# Ranking variants of a minibinder against the Clostridium ATP synthase epsilon chain

The target was the ATP synthase epsilon chain from Clostridium.

Target sequence: MAKNIKLTILTPEKEFYSGEILRLNTEGEDGRFTILASHVPMVSPLKPTVTIFTDLAGKELKVFTSTGILRVYTDNVEILCSACEWPEDIDILRTKKAKERAEERLLHTDGIDLKRAENAILRSIMRMKTKE

Starting minibinder sequence: MTKWEKRYIDHLKSVKKYAKKLEEKGDIKGKDNVEKSIEIIKKVDDVRDQALLLQMFLDLVEDDGSDAIPEMKYKFLLKVLN

This is the structural model for those sequences.
Amino acid sequence: MAKNIKLTILTPEKEFYSGEILRLNTEGEDGRFTILASHVPMVSPLKPTVTIFTDLAGKELKVFTSTGILRVYTDNVEILCSACEWPEDIDILRTKKAKERAEERLLHTDGIDLKRAENAILRSIMRMKTKE
Amino acid sequence: MTKWEKRYIDHLKSVKKYAKKLEEKGDIKGKDNVEKSIEIIKKVDDVRDQALLLQMFLDLVEDDGSDAIPEMKYKFLLKVLN
Repeated sequence: MAKNIKLTILTPEKEFYSGEILRLNTEGEDGRFTILASHVPMVSPLKPTVTIFTDLAGKELKVFTSTGILRVYTDNVEILCSACEWPEDIDILRTKKAKERAEERLLHTDGIDLKRAENAILRSIMRMKTKE
Repeated sequence: MTKWEKRYIDHLKSVKKYAKKLEEKGDIKGKDNVEKSIEIIKKVDDVRDQALLLQMFLDLVEDDGSDAIPEMKYKFLLKVLN
């Protein structure tokens, strides 16, 4: 029997999504991966990325997911992330400005936190990719 | 020192710097909320989870200047731990 996965996406403010899905693709520390029904239990950190999942009607849905944790257990997948946004809710102009500011911080030679600047750039890039 | 211990230390420094910035602006309630969040995170057993929680906090602050209240952050932390 083909089985479905229950997907729950939580942010600090609300339950962003809850529903049955066929598959989910997202990105962890070691690259992109896909979760299907009957996946072994796991816990994985998530990087800012475009998360893609397919609902029961076969519709492909895209969301931006920021830093978080993914948990798989008994045909359930939970994503707990600091932000989650539908493509239509992403402000592309604001995102481009945030990217430009982060890039400027990266160009300074006087002790900028390179990892934080890189993460800010990554968030902006992935927000823009979610709208593409 | 593991990469997760290093990340935890670095992220903790950044969160404390943010708390000091709030104090300098006169936002004492905000400073206290950040310090309470740090104390909750320190009770987590796994250093990887500690580092991730601190990074998620920093993402919230940097993304939109989040002022999530301590109660909301605590509930979110509990969900992450489950």

Every structure and outcome described here was computed, and none was measured.

## Step 1: D59Q

In the predictions, D59Q appeared to compromise binding. Asp59, on binder helix 3, had hydrogen-bonded to target Thr67 and rested against target Arg123, forming a salt bridge. Glutamine can still hydrogen-bond but has no charge, so losing the bridge was a plausible cause. The variant could not be placed reliably on the target, and the starting design remained the parent sequence.

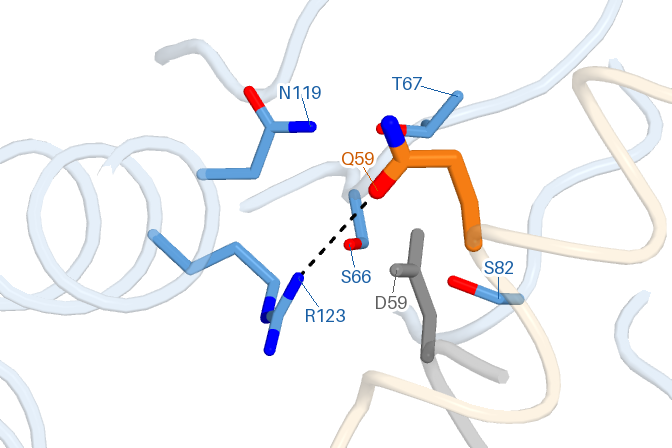
D59Q near target Thr67 and Arg123, with the old side chain in gray, the new one in orange and target residues in blue. Here and below, any dashes link polar atoms that lie close in one sampled model; the description keeps to bonds found in a majority of the models.

## Step 2: D59S

Predicted affinity went down with D59S. Serine is short and neutral, and its hydroxyl was probably a poor substitute for a carboxylate that served both Thr67 and Arg123 of the target. Again no dependable bound arrangement emerged, and the change was dropped.

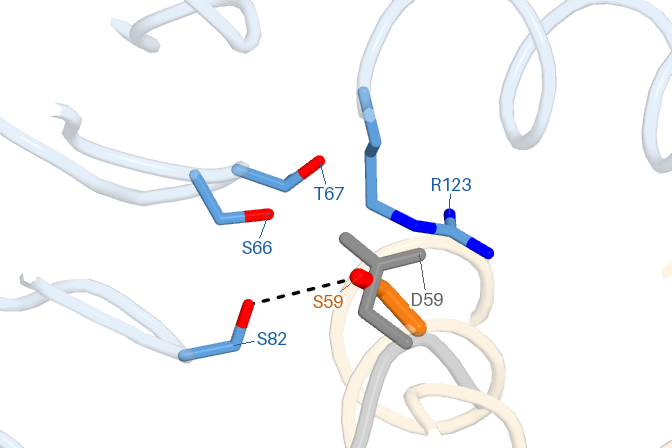
D59S, with target Ser66, Thr67, Ser82 and Arg123.

## Step 3: D63T

Binding was modelled for D63T, and the change hurt it. Asp63, one turn along binder helix 3 from Asp59, had formed salt bridges with target Arg123 and Arg127. Neutral threonine cannot balance those positive charges, which likely explained the loss, although the variant's position on the target was too uncertain to inspect. Asp63 stayed.

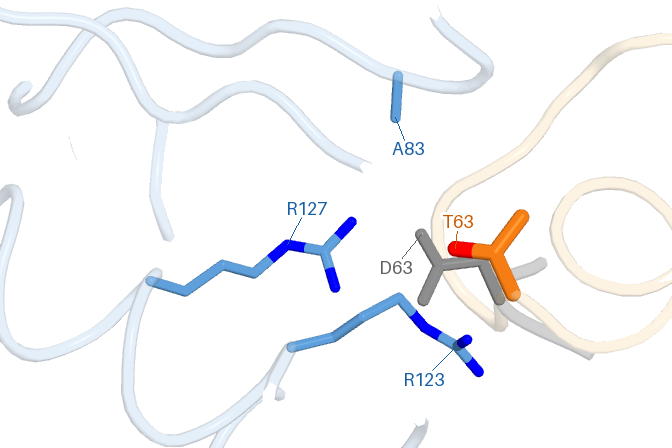
D63T, with target Arg123 and Arg127.

## Step 4: L52T

Relative to the parent sequence, L52T strengthened the predicted association with the target. On binder helix 3, Leu52 had lain against target Pro45 and Ile69, whereas Thr52 met Gly68 and Ile69. Binder Asp49 and Leu53 also reached target Ile69, and binder Lys3 gained a salt bridge to target Glu29, while binder Val80 lost touch with target Leu80.

The smaller side chain may have let the helix settle more snugly against the target strand. L52T was carried forward into the parent sequence.

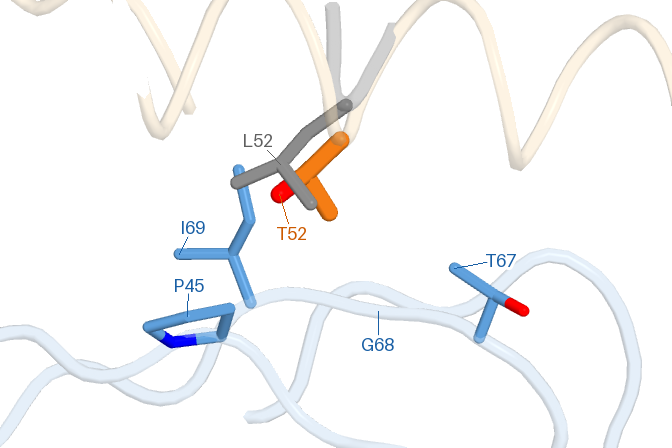
L52T, with target Pro45, Gly68 and Ile69.

## Step 5: L60T

The binder was altered by L60T, and its predicted grip stayed about as it was. Both leucine and threonine at this helix 3 position touched target Ser82, and binder Val80 regained its contact with target Leu80. A small, polar partner like serine may offer little reward for leucine's extra hydrophobic surface. The parent sequence kept Leu60.

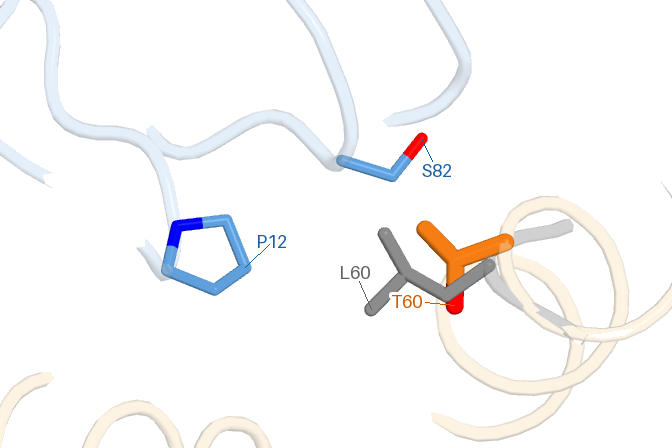
L60T, with target Pro12 and Ser82.

## Step 6: M56Q

By the calculations, M56Q appeared to compromise binding severely. Met56, in the middle of binder helix 3, had nestled against target Thr67, Gly68, Cys81 and Ser82. Gln56 kept the Ser82 contact but exchanged the rest of that packing for hydrogen bonds to the backbone of target Thr67 and Leu80.

An amide must give up its bonds to water on entering an interface, so the new hydrogen bonds probably repaid too little to replace methionine's flexible, nonpolar fit. The change was discarded.

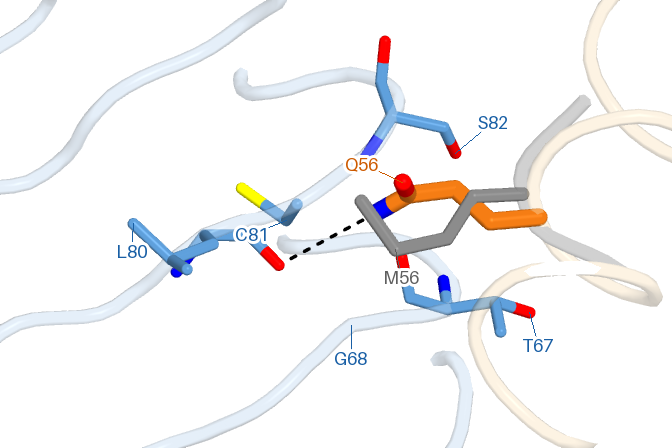
M56Q, with target Thr67, Gly68, Leu80, Cys81 and Ser82.

## Step 7: D10L

Predicted affinity was essentially flat with D10L. Asp10, on binder helix 1, had leaned on target Ile112, and Leu10 did the same. Leucine would seem the better partner for isoleucine, so its failure to help suggested that this contact contributed little. Asp10 was retained.

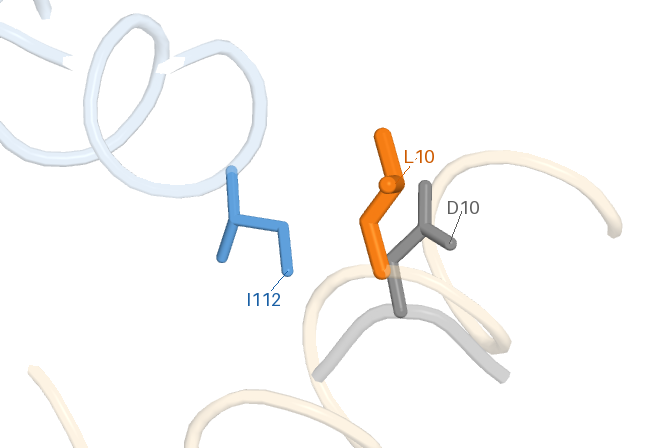
D10L, with target Ile112.

## Step 8: T52M

When binding was computed for T52M, the change hurt it. Binder Met52 touched target Pro45 instead of Gly68 and Ile69. Binder Lys3, Asp49 and Met56 lost their respective contacts with target Glu29, Ile69 and Ser82, although binder Leu60, Phe76 and Val80 gained packing.

Methionine thus resembled the original leucine, supporting the idea that a larger side chain here shifted the binder into a less favorable seat. Thr52 stayed.

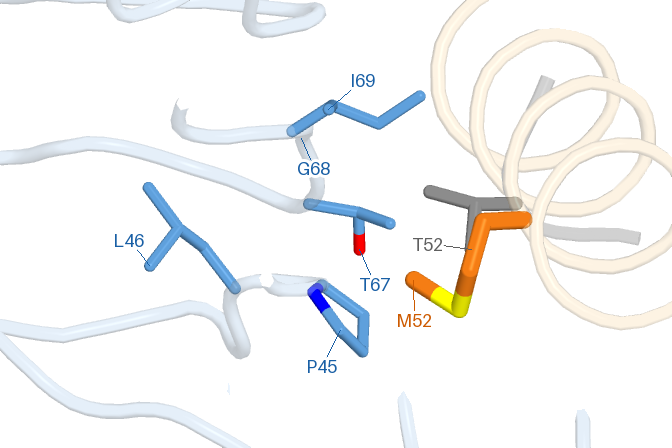
T52M, with target Pro45, Gly68 and Ile69.

## Step 9: D59L

Compared with the parent sequence, D59L greatly weakened the modelled association. In this parent, binder Asp59 hydrogen-bonded to target Asn119 as well as Thr67, while bridging to Arg123. Leucine has a similar branched shape, but its side chain can make none of these bonds and presumably left those polar groups without a partner. No trustworthy complex was obtained, and the change was rejected.

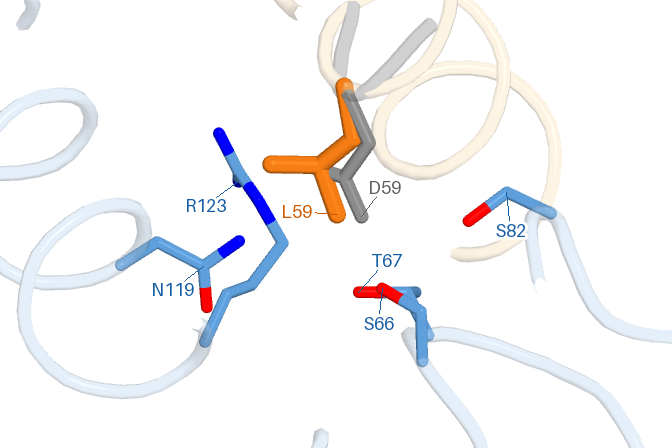
D59L laid onto the earlier design's pose, with target Thr67, Asn119 and Arg123.

## Step 10: S14Y

The binder received S14Y, which left its expected hold on the target much the same. Ser14, on binder helix 1, had only grazed target Ile112, while the larger Tyr14 lay against target Asp113. An aromatic ring probably gained little from resting on a charged side chain that prefers water. The change was not kept.

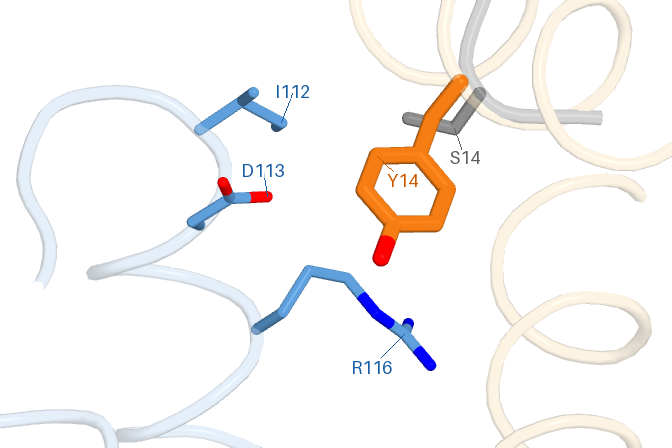
S14Y, with target Ile112, Asp113 and Arg116.

## Step 11: W4F

In the modelling, W4F appeared to impair binding. Trp4, near the start of binder helix 1, had packed against target Pro45, but Phe4 found no lasting contact. As with T52M, binder Lys3 and Asp49 lost their partners and position 52 left target Gly68, while binder Leu60, Phe76 and Val80 gained packing.

Proline rings sit well against aromatic faces, and tryptophan's larger ring system may have been needed to span the gap. Trp4 remained.

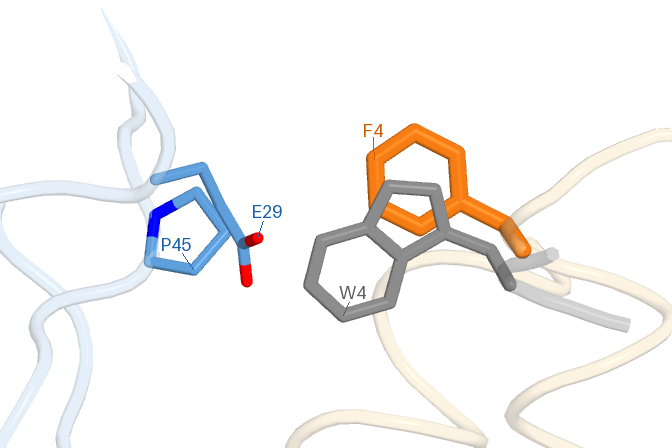
W4F, with target Glu29 and Pro45.

## Step 12: E62D

Predicted affinity rose sharply with E62D. Glu62, on binder helix 3, had formed salt bridges with target Arg105 and Arg116 and packed against the latter. Asp62 kept only the bridge to Arg116. On helix 1, binder Lys3 and Arg7 gained packing against target Glu29 and Lys115, respectively, and binder Ser14 hydrogen-bonded to target Asp113.

Aspartate holds the same charge on a shorter side chain, which may have cost less freedom of movement on binding. The contacts alone did not explain so large a gain. E62D joined L52T in the parent sequence.

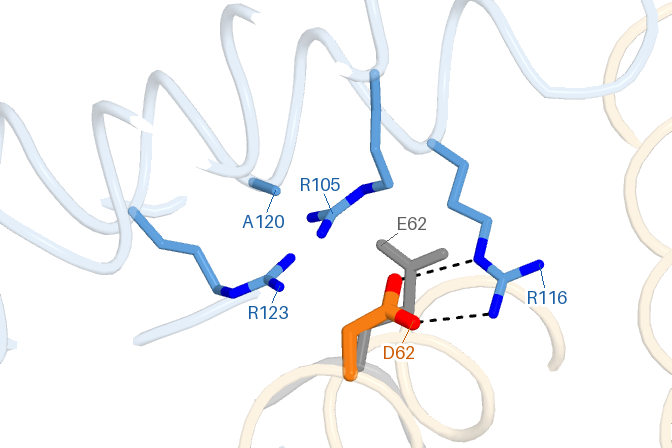
E62D, with target Arg105, Arg116 and Arg123.

## Step 13: K73F

Binding was predicted for K73F, and the change helped it greatly. Lys73, on binder helix 4, had touched target Pro12, as did Phe73. Elsewhere, binder Arg48 gained a hydrogen bond to the backbone of target Val43, binder Arg7 left the like-charged target Lys115, and binder Lys3 lost its packing against target Glu29.

An aromatic ring plausibly suited the nonpolar proline better than a charged lysine had, and reduced repulsion may also have helped. K73F became part of the parent sequence.

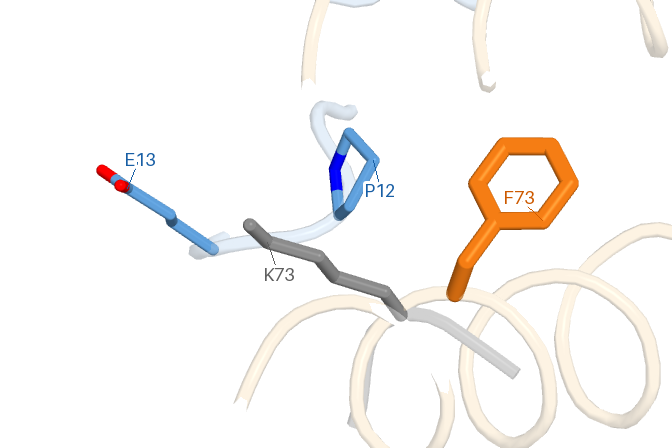
K73F, with target Pro12 and Glu13.

## Step 14: D59Y

The binder was changed by D59Y, and its computed grip loosened drastically. Tyrosine removed the charge facing target Arg123 and put a bulky ring where aspartate had hydrogen-bonded to target Thr67. Crowding may have compounded the loss of charge, but the variant gave no reliable bound structure in which to check. Asp59 was kept.

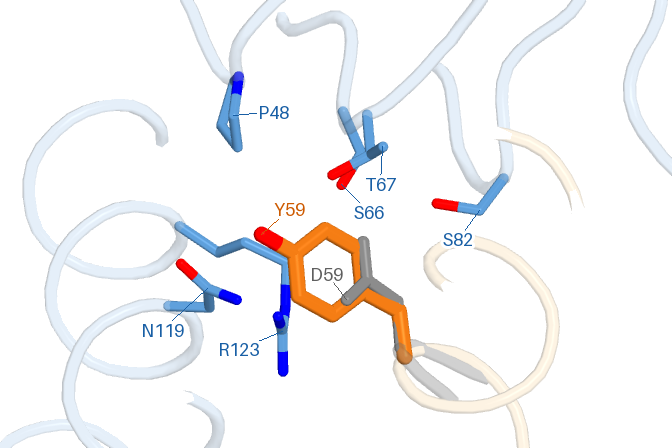
D59Y laid onto the earlier design's pose, with target Thr67, Asn119 and Arg123.

## Step 15: D49I

In the predictions, D49I appeared to be neutral. Asp49, early in binder helix 3, had touched target Ile69, and Ile49 extended this packing to target Val43 and Pro45. However, binder Phe73 lost its contact with target Pro12, and binder Arg7 returned to the vicinity of target Lys115. These shifts may have offset the better hydrophobic match. The parent sequence was unchanged.

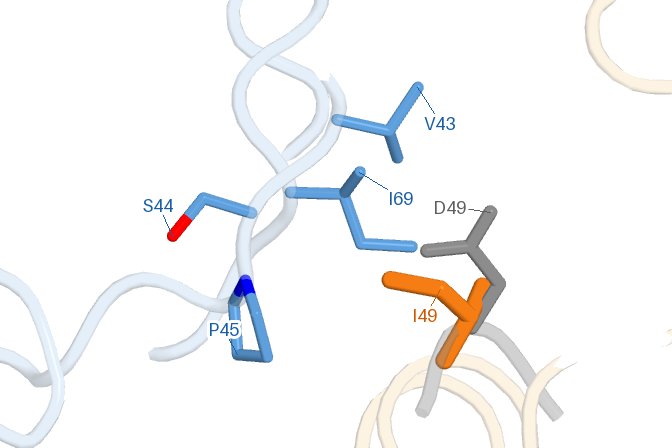
D49I, with target Val43, Pro45 and Ile69.

## Step 16: D49M

Computed affinity stayed roughly level with D49M. Binder Met49 kept the contact with target Ile69 and added Val43, while binder Phe76 reached target Leu80. No contact was lost this time, so the simpler reading of both variants was that extra nonpolar packing at position 49 mattered little. Asp49 stayed.

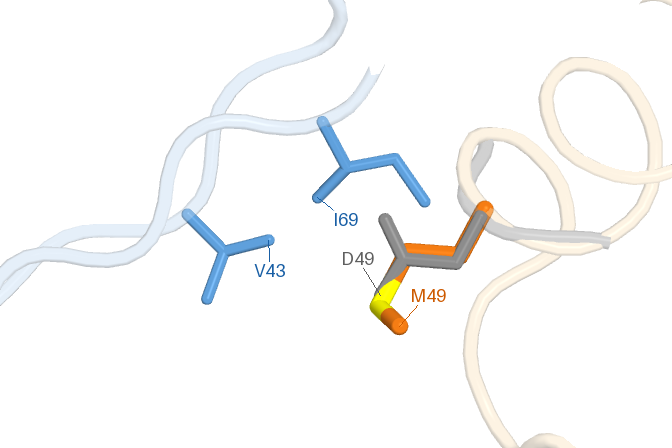
D49M, with target Val43 and Ile69.

## Step 17: R48K

Binding was calculated for R48K, which neither helped nor hurt it appreciably. Arg48, on binder helix 3, had hydrogen-bonded to the backbone of target Val43 and rested on target Pro45. The shorter lysine kept the charge but made no persistent contact.

Those interactions therefore seemed dispensable, making the Arg48 hydrogen bond an unlikely source of the gain from K73F. The change was not adopted.

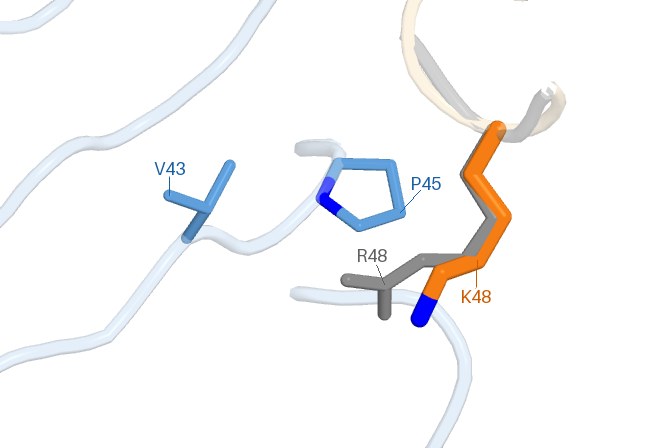
R48K, with target Val43 and Pro45.

## Step 18: D10E

Relative to the parent sequence, D10E did not noticeably alter the predicted association. Where binder Asp10 had packed against target Ile112, the longer Glu10 merely brushed Ile112 and Lys115, forming no salt bridge. Together with D10L, this pointed to a tolerant position. Asp10 was left in place.

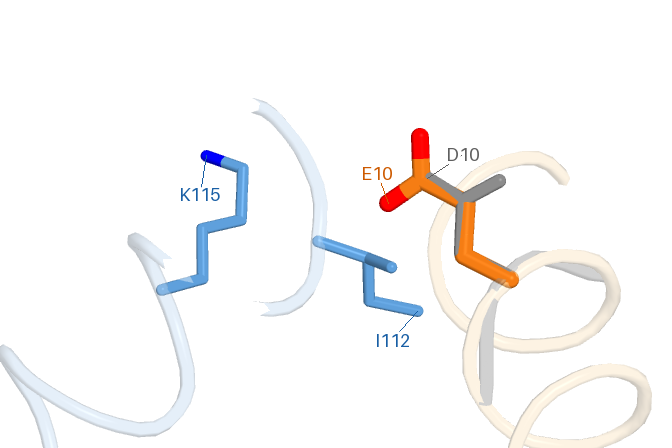
D10E, with target Ile112 and Lys115.

## The highest-ranked design

The best variant in the series carried L52T, E62D and K73F. Its predicted binding ranked far above that of the starting design, and its interface was modelled with confidence.

Final sequence: MTKWEKRYIDHLKSVKKYAKKLEEKGDIKGKDNVEKSIEIIKKVDDVRDQATLLQMFLDLVDDDGSDAIPEMFYKFLLKVLN

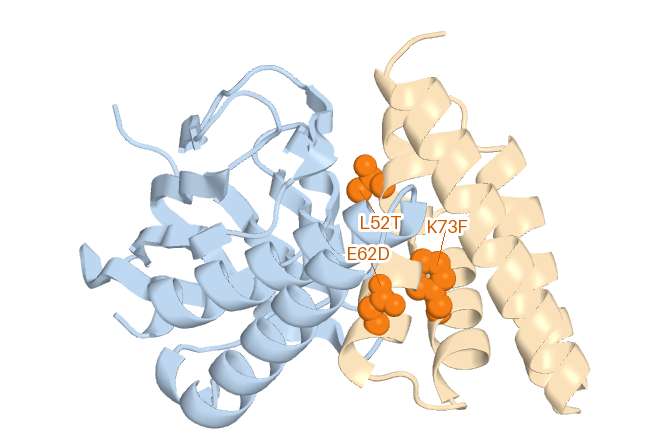
The whole final complex, with the target in pale blue, the binder in pale orange and the side chains that differ from the start as orange spheres.

## What this target wants from a binder

The predictions favored short acidic side chains along binder helix 3, facing target Arg116, Arg123 and Arg127. Binder Asp59 tolerated none of the replacements tried, whether polar, aliphatic or aromatic. Asp63 outperformed threonine, and at position 62 aspartate far outranked glutamate, so length appeared to matter as well as charge.

Against the target strand at Gly68 and Ile69, the models preferred a compact threonine at binder position 52 and a nonpolar methionine at 56. Beside the target's prolines they favored aromatic rings, with binder Trp4 at Pro45 and binder Phe73 at Pro12. Binder Met72 and Phe76 also covered Pro12, but their importance was not tested.

The changes to avoid, by these predictions, were removing the charge at binder position 59 or 63, enlarging 52, making 56 polar and shrinking the ring at 4. Positions 10, 14, 48, 49 and 60 accepted the substitutions tried without clear gain or loss, and an added contact or hydrogen bond was not by itself a sign of stronger predicted binding.